The target is a putative endonuclease domain from Enterobacteriaceae, resembling SegE and belonging to the GIY-YIG family, whose well-known members cut DNA. The binder is a minibinder of 94 residues, built mostly of helices. The structures and binding effects described here, though plausible, were computed and not measured.

Target sequence: MVDWLYSPDWSEDDITCGRYAGFVYVFFFPDTEEKYIGVKQIYKGIKDAKKIKESSIENGWREYKTSSKRVQDMIDSGMNYTRTILWAFPTMTEANYAEAMLIMIHSLDYNILNMAMMSKCRLPKGEQQRKMRGIIQTIEGWLN

Starting binder sequence: GDDDDDDDEEDERIMARLRPLLNAEFEKLIAKYGFEKAALVLIVALNRLAGIPPSDDPEEMFDRYLAAYRRYAGPMSPENEARFREFVLAYYRQ

Modelled complex:
Amino acid sequence: MVDWLYSPDWSEDDITCGRYAGFVYVFFFPDTEEKYIGVKQIYKGIKDAKKIKESSIENGWREYKTSSKRVQDMIDSGMNYTRTILWAFPTMTEANYAEAMLIMIHSLDYNILNMAMMSKCRLPKGEQQRKMRGIIQTIEGWLN
Amino acid sequence: GDDDDDDDEEDERIMARLRPLLNAEFEKLIAKYGFEKAALVLIVALNRLAGIPPSDDPEEMFDRYLAAYRRYAGPMSPENEARFREFVLAYYRQ
């Protein structure tokens, strides 16, 4: 697992300083120029930095590979990649919102893998699930 | 008070500051890529934010996506709301 890179003015010490609940990040695959945008909660069960305590337990962010099976398969196959922490936020509400904004901004302009990873979206059962999955797969085709 | 009540009040203060951003981005996507592509991206983003429950009723799906939009982006313009309704109903009735 490669080390986290940090956008300017951010460091590992900032992530664990007690002022932030979660961060947005990007995985970048230079050989294909593909990107995956995601969000990670820093401490288990803590959605607001005001609730962080010395007893708080980190949420496995240091070795995190994303919840995306496609990205995990790409990494496990030995593709070159980087992972960069872009910005940290005092609340998961802000972090989740930032992830959504980044997805909106980048999904149609760049090679964004996020749409290929929509298997994590809650889909309707039966025929509605197949129809919604088809919509998501269409978006995924646009991002690749 | 109740921890749930405190979280809801803080979430609302945060959302009040943020709503204009997502609304403005949706408008930008419409202008650049057209309504259908913008609406598909919006559905993905809203599912990430809210985890939209499934329904067999296309009208209920529209109501749920519109409610999520209102929570996270504010009121959708009447023109966009009508187009979004047509888009969602067409996809769920096919």
């Amino acid at each position: 697992m490669v080390d986290w890179l940090y956008s300017p003015d951010w460091s590992e010490d900032d992530i664990t300083c007690g002022r932030y609940a979660g961060f947005v990040y990007v995985f970048f695959f230079p050989d294909t120029e593909e990107k995956y945008i995601g969000v990670k909660q820093i401490y288990k069960g803590i959605k607001d930095a005001k609730k962080i305590k010395e007893s708080s337990i980190e949420n496995g962010w240091r070795e995190y590979k994303t919840s995306s099976k496609r990205v995990q398969d790409m990494i496990d196959s030995g593709m070159n990649y980087t992972r960069t922490i872009l910005w940290a936020f005092p609340t998961m509400t802000e972090a989740n919102y930032a992830e959504a904004m980044l997805i909106m901004i980048h999904s149609l302009d760049y090679n964004i893998l996020n749409m290929a990873m929509m298997s994590k979206c809650r889909l309707p059962k039966g025929e509605q699930q197949r129809k919604m999955r088809g919509i998501i797969q269409t978006i995924e085709g646009w991002l690749n | 008070g109740d921890d749930d009540d405190d979280d809801d009040e803080e979430d609302e203060r945060i959302m009040a500051r943020l709503r204009p951003l997502l609304n403005a981005e949706f408008e930008k996507l419409i202008a650049k890529y057209g309504f259908e592509k913008a609406a598909l991206v919006l559905i993905v983003a809203l599912n990430r934010l809210a985890g939209i429950p499934p329904s067999d009723d296309p009208e209920e799906m529209f109501d749920r996506y519109l409610a999520a939009y209102r929570r996270y982006a504010g009121p959708m313009s009447p023109e966009n709301e009508a187009r979004f309704r047509e888009f969602v109903l067409a996809y769920y009735r096919q």

The site was largely helical. Its center was a stretch of target helix rich in nonpolar side chains, including Tyr97, Ala100, Met101, Met104 and Leu108, with Glu94, Glu99 and Asp109 adding negative charge. Target Thr91 and Thr93 lay at one end, and target Met132, Ile135 and Ile136 formed a second nonpolar patch. The binder's first helix covered much of this surface, its second helix lay over Met104 and its neighbors, and Tyr72 on its third helix reached target Tyr97. The starting design was the first template.

**Design 1: M15Y, R19M, L29W**

The model suggested that M15Y, R19M and L29W together left affinity for the target far lower than before, so the template stood. All three positions lie on the binder's first helix. Met15 had packed against target Thr93 and Tyr97, Leu29 against target Met104, and Arg19 had only grazed Tyr97. The mutated binder had no reliably predicted placement. Two bulky aromatic rings at contact positions may have been too large, but the three mutations were not separated.

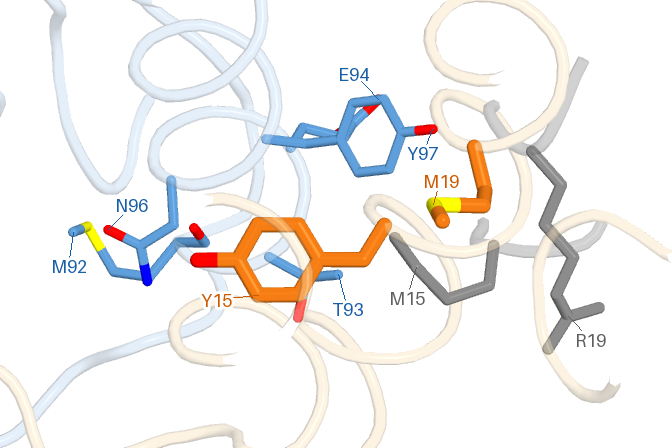
M15Y and R19M laid onto the earlier design's pose, with the old side chains gray, the new ones orange and target residues, including Thr93, Glu94 and Tyr97, blue. In every panel, a dashed line is a polar contact in that particular model; a bond that most other predictions lack is treated as absent in the text.

**Design 2: L22K, L89F**

A change was made to the binder: L22K with L89F. The predicted outcome for binding was a large decline, and the template was kept. Leu22, on the first helix, had packed against target Tyr97 and Met101, while its backbone hydrogen-bonded to Tyr97. Leu89, on the fourth helix, had no steady contact. Lysine probably brought an unwelcome charge into a nonpolar contact, though L89F cannot be excluded as a contributor.

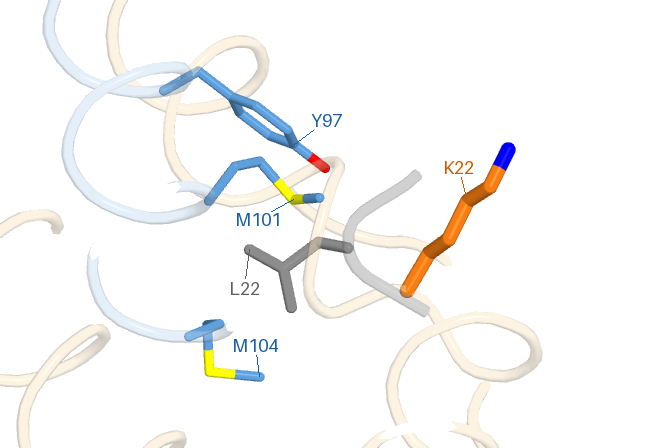
L22K laid onto the earlier design's pose, with target Tyr97, Met101 and Met104.

**Design 3: D7Q, L18K, D56Q**

D7Q, L18K and D56Q appeared to render the binder, relative to the template, much less potent at binding the target in the model; none was carried forward. Leu18, on the first helix, had packed against target Glu94 and Tyr97 and made a backbone hydrogen bond to Tyr97. Asp7, near the start of that helix, and Asp56, in a loop, had no steady contacts. A positive charge near Glu94 might look attractive, but it came at the cost of a nonpolar side chain beside Tyr97, which may have mattered more.

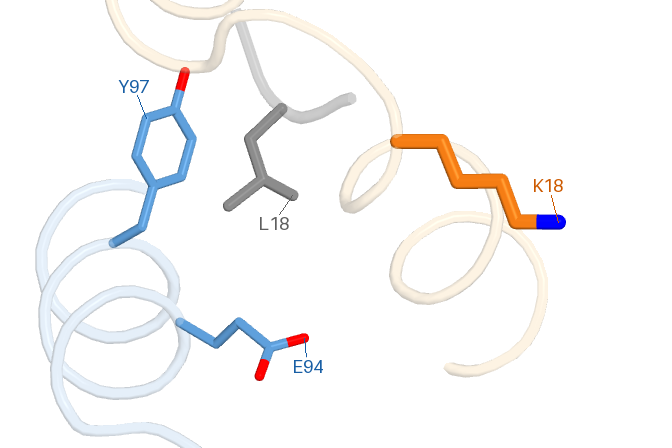
L18K laid onto the earlier design's pose, with target Glu94 and Tyr97.

**Design 4: L22G, S55D**

With L22G and S55D in place, predicted binding to the target was far weaker than for the template, which remained in use. Ser55 sat in a loop away from the target. At position 22, glycine removed the side chain that had packed against target Tyr97 and Met101. The loss of that nonpolar surface is a likely contributor, although the two mutations were tested only as a pair.

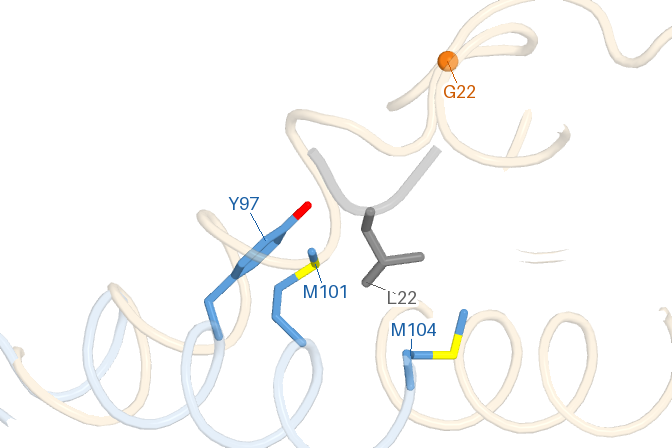
L22G laid onto the earlier design's pose, with target Tyr97, Met101 and Met104.

**Design 5: K37F, V44W**

The model suggested that K37F and V44W left affinity for the target lower than before, and the template did not change. Both positions are on the second helix. Val44 had packed against target Met115 and Met118, whereas Lys37 had made only marginal contact with target Leu108. Tryptophan is much larger than valine and may not have fitted, but no dependable pose emerged to show this, and K37F was present too.

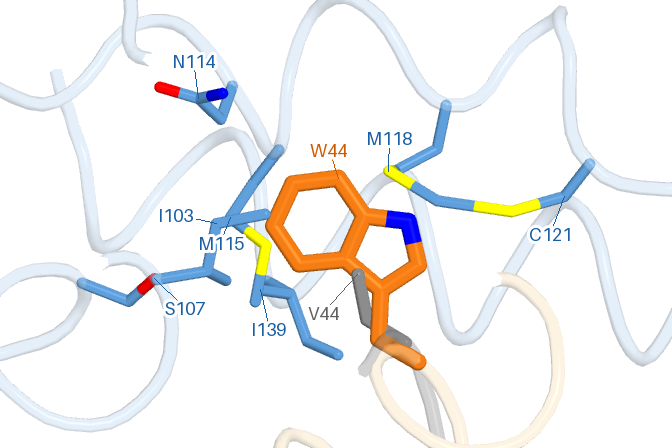
V44W laid onto the earlier design's pose, with nearby target residues including Ile103, Met115 and Met118.

**Design 6: L22M, E60V**

A change was made to the binder: L22M with E60V. The predicted outcome for binding was an improvement, and both mutations entered the template. Met22 kept the backbone hydrogen bond to target Tyr97 and the packing on Tyr97 and Met101, and added contact with target Met104. This longer nonpolar side chain plausibly suited the methionine-rich surface. Position 60, on the third helix, touched nothing steadily before or after. The pose also shifted: binder Val44 lost target Met118, and binder Asp7 came close to target Asp48, a pairing of like charges.

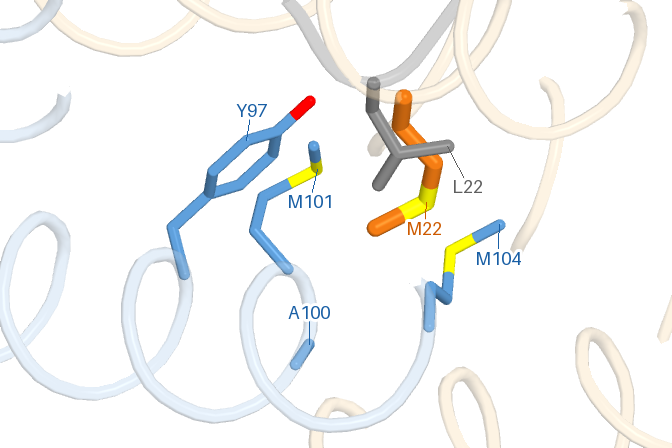
L22M with target Tyr97, Ala100, Met101 and Met104.

**Design 7: D11T, A45W**

D11T and A45W appeared to render the binder, relative to the template, much less potent at binding the target in the model, so neither was kept. Asp11, on the first helix, had hydrogen-bonded to target Thr93. Ala45, on the second, had packed against target Met104. Replacing tiny alanine with tryptophan probably demanded more room than this contact offered, but the loss of Asp11 could also have contributed.

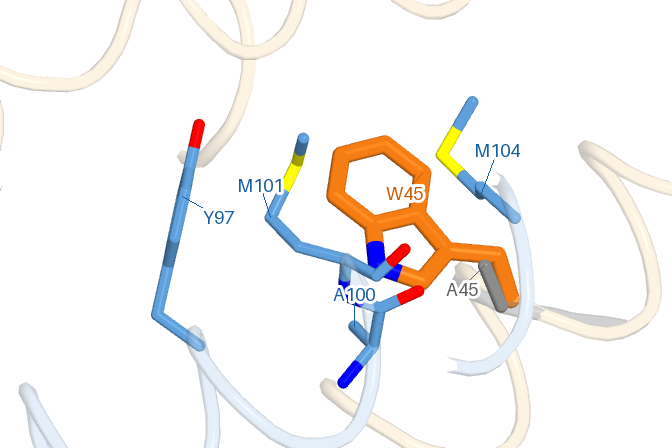
A45W laid onto the earlier design's pose, with target Tyr97, Ala100, Met101 and Met104.

**Design 8: Y33V, R48T, Y72I**

With Y33V, R48T and Y72I in place, predicted binding to the target was far weaker than for the template, which was retained. Tyr33, at the end of the first helix, had packed against target Leu108 and hydrogen-bonded to target Asp109. Arg48, on the second helix, had formed a salt bridge with target Glu99 and packed on Ile103. Tyr72, on the third, had met target Tyr97 through both packing and a backbone hydrogen bond. Valine cannot hydrogen-bond through its side chain and threonine carries no charge, so polar partners were probably lost; the share of each mutation is unknown.

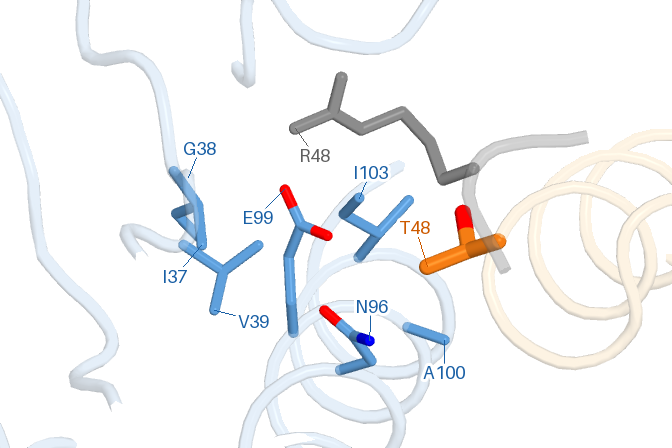
R48T laid onto the earlier design's pose, with target residues including Glu99, Ala100 and Ile103.

**Design 9: D7E, L18G, R48Y**

The model suggested that D7E, L18G and R48Y left affinity for the target far lower than before, and the template was unchanged. Asp7 had formed a salt bridge with target Lys51 while lying close to target Asp48; glutamate preserved its charge. Glycine stripped away the Leu18 side chain that had packed on target Tyr97, and tyrosine could not replace the positive charge that Arg48 had offered target Glu99. Either of those latter losses might account for the decline.

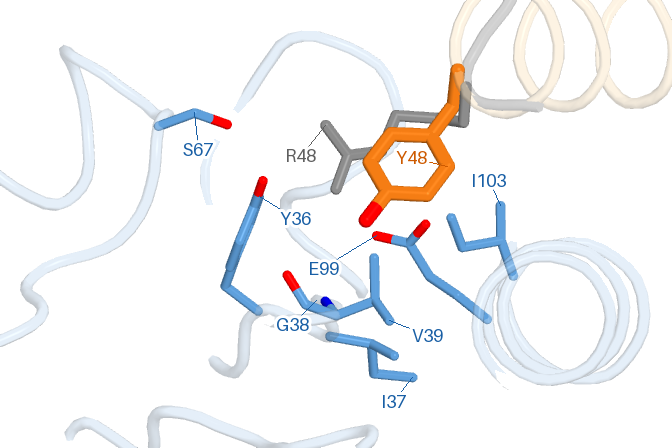
R48Y laid onto the earlier design's pose, with target residues including Tyr36, Glu99 and Ile103.

**Design 10: L18S, Y33R**

A change was made to the binder: L18S with Y33R. The predicted outcome for binding was a large decline, leaving the template as it was. Serine is small and polar, a poor substitute for the leucine that had packed on target Tyr97. Arginine at position 33 took the place of an aromatic ring that had packed on target Leu108 and a side chain that had hydrogen-bonded to target Asp109. Its positive charge near Asp109 evidently did not rescue the pair in the model.

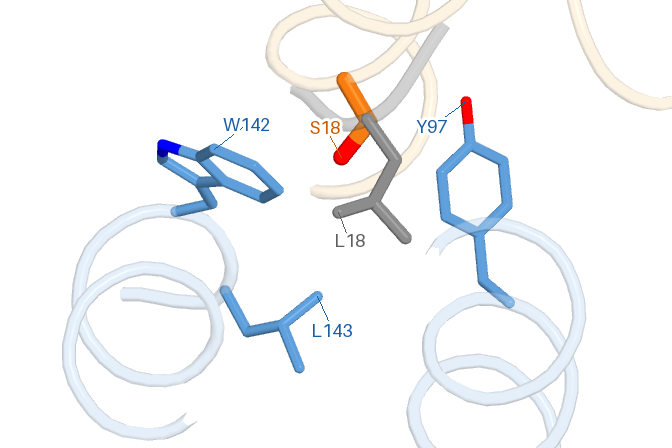
L18S laid onto the earlier design's pose, with target Tyr97, Trp142 and Leu143.

**Design 11: L18E, R19Y**

L18E and R19Y appeared to render the binder, relative to the template, much less potent at binding the target in the model, and they were set aside. The two positions are neighbors on the first helix. Leu18 had packed against target Tyr97; Arg19 had scarcely met it. Glutamate probably failed because it put a negative charge where a nonpolar side chain had been, though the new tyrosine beside it may have played a part.

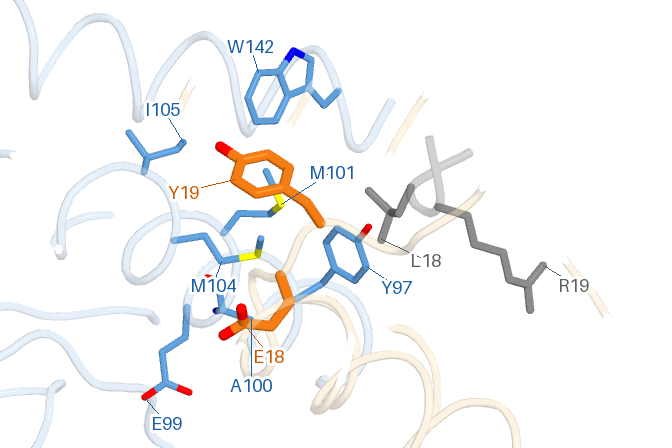
L18E and R19Y laid onto the earlier design's pose, with target residues including Tyr97, Met101 and Met104.

**Design 12: L18F, A45W**

With L18F and A45W in place, predicted binding to the target was far weaker than for the template, so the latter was kept. Phenylalanine remained nonpolar at position 18, facing target Tyr97, but was bulkier than leucine. Tryptophan again replaced the small Ala45 beside target Met104. Excess size at one or both positions is a reasonable inference; the pair does not show which mattered.

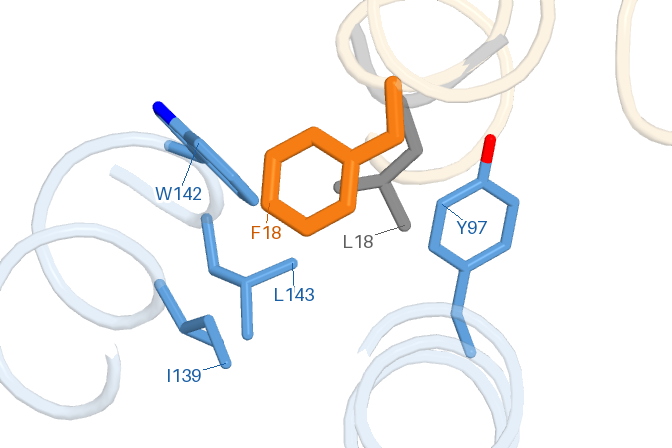
L18F laid onto the earlier design's pose, with target Tyr97, Ile139, Trp142 and Leu143.

**Design 13: M15L, K28R, K37M**

The model suggested that M15L, K28R and K37M left affinity for the target higher than before, and all three joined the template. Leu15 kept the packing on target Thr93 and Tyr97, consistent with a preference for a flexible or branched nonpolar side chain there. Arg28, on the first helix, now brushed target Ile105, and Met37, on the second, packed on target Leu108 and Met132. The pose shifted, and binder Asp7 no longer crowded target Asp48. The gain cannot be assigned to any one mutation.

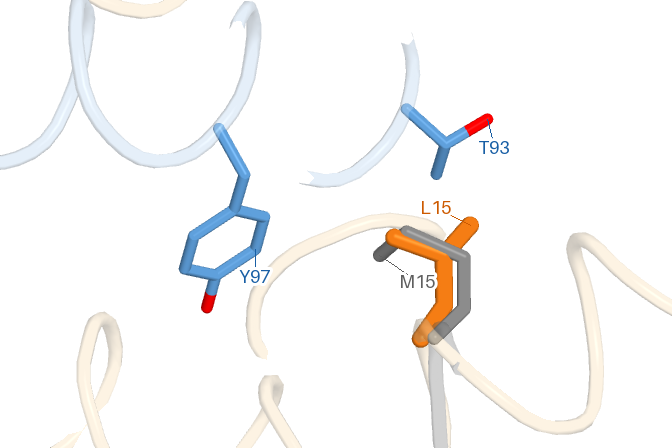
M15L, with the old binder laid onto the new pose, beside target Thr93 and Tyr97.

**Design 14: E25M, R48F**

A change was made to the binder: E25M with R48F. The predicted outcome for binding was a large decline, and the template was not altered. Glu25, on the first helix, had packed against target Met101, Met104 and Ile105. Arg48 had held a salt bridge with target Glu99, packed on target Ile103 and Leu143, and hydrogen-bonded through its side chain to the backbone of Leu143. Phenylalanine could offer nonpolar packing but no charge for Glu99, a probable part of the loss. The effect of E25M was not isolated.

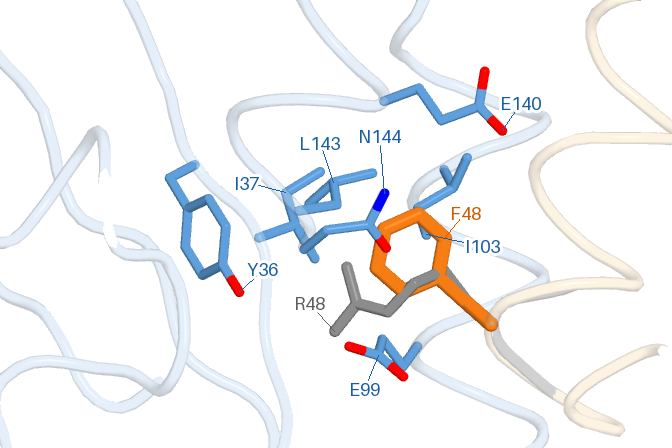
R48F laid onto the earlier design's pose, with target residues including Glu99, Ile103 and Leu143.

**Design 15: M37R, Y92F**

M37R and Y92F appeared to render the binder, relative to the template, more potent at binding the target in the model, and both were carried forward. Met37 had packed on target Leu108 and Met132; Arg37 retained only a slight touch on Leu108. Position 92, on the fourth helix, had no steady contact in either form. The contacts do not explain this gain, since the visible change was a loss of packing.

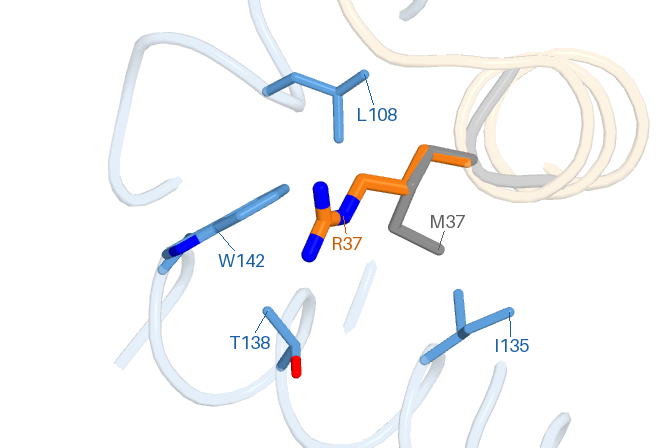
M37R, with the old binder laid onto the new pose, near target Leu108, Ile135, Thr138 and Trp142.

**Design 16: E36Q, R48T**

With E36Q and R48T in place, predicted binding to the target was weaker than for the template, which was retained. Glu36, at the start of the second helix, made no steady contact before or after mutation. Thr48 still packed on target Glu99 and Ile103, but the salt bridge to Glu99 and the hydrogen bond to target Tyr36 were gone. Losing arginine's charge is the likeliest reason. The pose also moved: binder Asp11 gained packing on target Thr93, while binder Leu40 lost target Ile136.

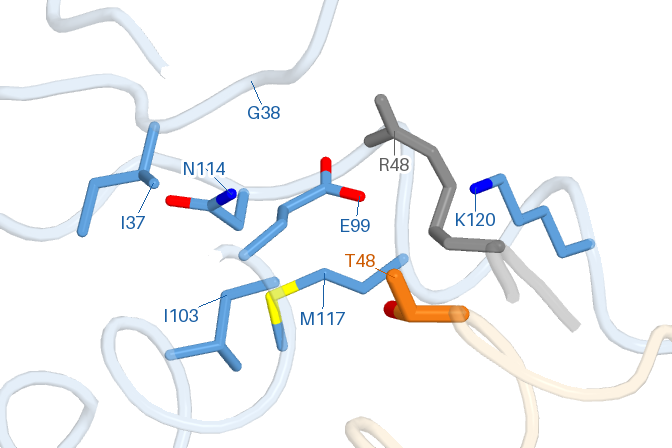
R48T with target residues including Glu99, Ile103 and Asn114.

**Design 17: A45W, Q94Y**

The model suggested that A45W and Q94Y left affinity for the target far lower than before, and the template stayed in place. Ala45 had packed on target Ala100 and Met104, whereas Gln94, at the binder's very end, had no steady contact. The bulk of tryptophan against this close-packed surface is the more plausible cause, although Q94Y was not tested separately.

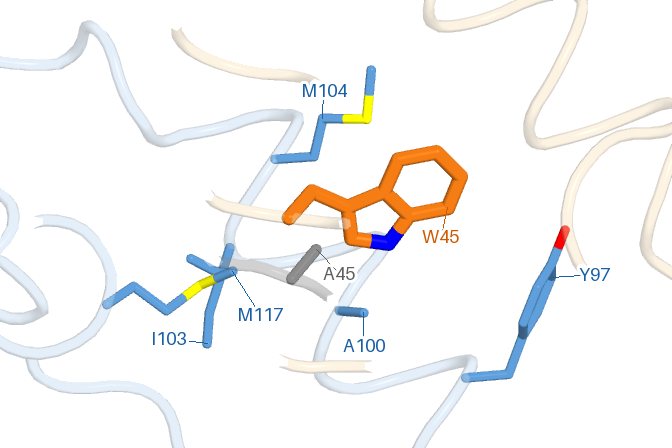
A45W with target residues including Tyr97, Ala100, Ile103 and Met104.

**Design 18: I14V, L49F**

A change was made to the binder: I14V with L49F. The predicted outcome for binding was a large decline, so neither mutation was adopted. Ile14, on the first helix, had packed on target Thr91, Thr93 and Glu94; Leu49, at the end of the second, on target Asn96 and Ala100. Valine is slightly smaller than isoleucine and phenylalanine larger than leucine, so a poorer fit at either position is possible.

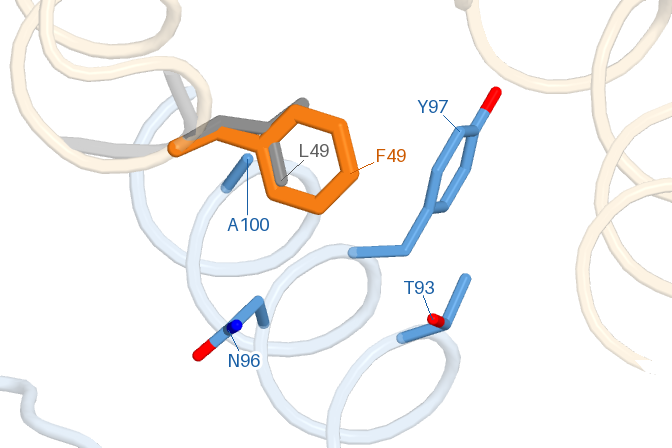
L49F laid onto the earlier design's pose, with target Thr93, Asn96, Tyr97 and Ala100.

**What this target wants from a binder**

The overall best was the template formed at Design 15. It carried M15L, L22M, K28R, K37R, E60V and Y92F relative to the start, and its predicted binding was far stronger.

Final binder sequence: GDDDDDDDEEDERILARLRPLMNAEFERLIAKYGFERAALVLIVALNRLAGIPPSDDPEVMFDRYLAAYRRYAGPMSPENEARFREFVLAYFRQ

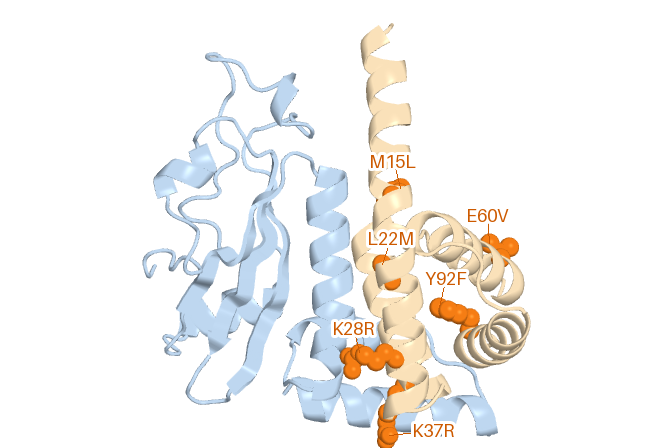
The whole final complex, with the target pale blue, the binder pale orange and the side chains that differ from the start shown as orange spheres.

The predictions favor a nonpolar first helix set against target Tyr97, Met101 and Met104. Position 18 is the clearest case: lysine, glycine, serine, glutamate and phenylalanine all accompanied large predicted declines, which favors keeping leucine, though each came with other mutations. Position 22 favors a long nonpolar side chain; methionine accompanied a gain, lysine and glycine losses. At position 15, leucine or methionine looks safer than tyrosine.

On the second helix, the predictions favor a small residue at position 45, where tryptophan accompanied a large decline in three different combinations. They also favor arginine at position 48, facing target Glu99: threonine, tyrosine and phenylalanine all accompanied losses. At the helix's other end, position 37 resists a simple rule, since methionine and then arginine each arrived with gains that the contacts do not fully explain.

Tyr33, with target Leu108 and Asp109, and Asp11, with target Thr93, are also worth preserving, on thinner evidence. Above all, the predictions advise against placing charge, or removing side chains, where the binder meets target Tyr97, and against forcing large rings into its close-packed contacts.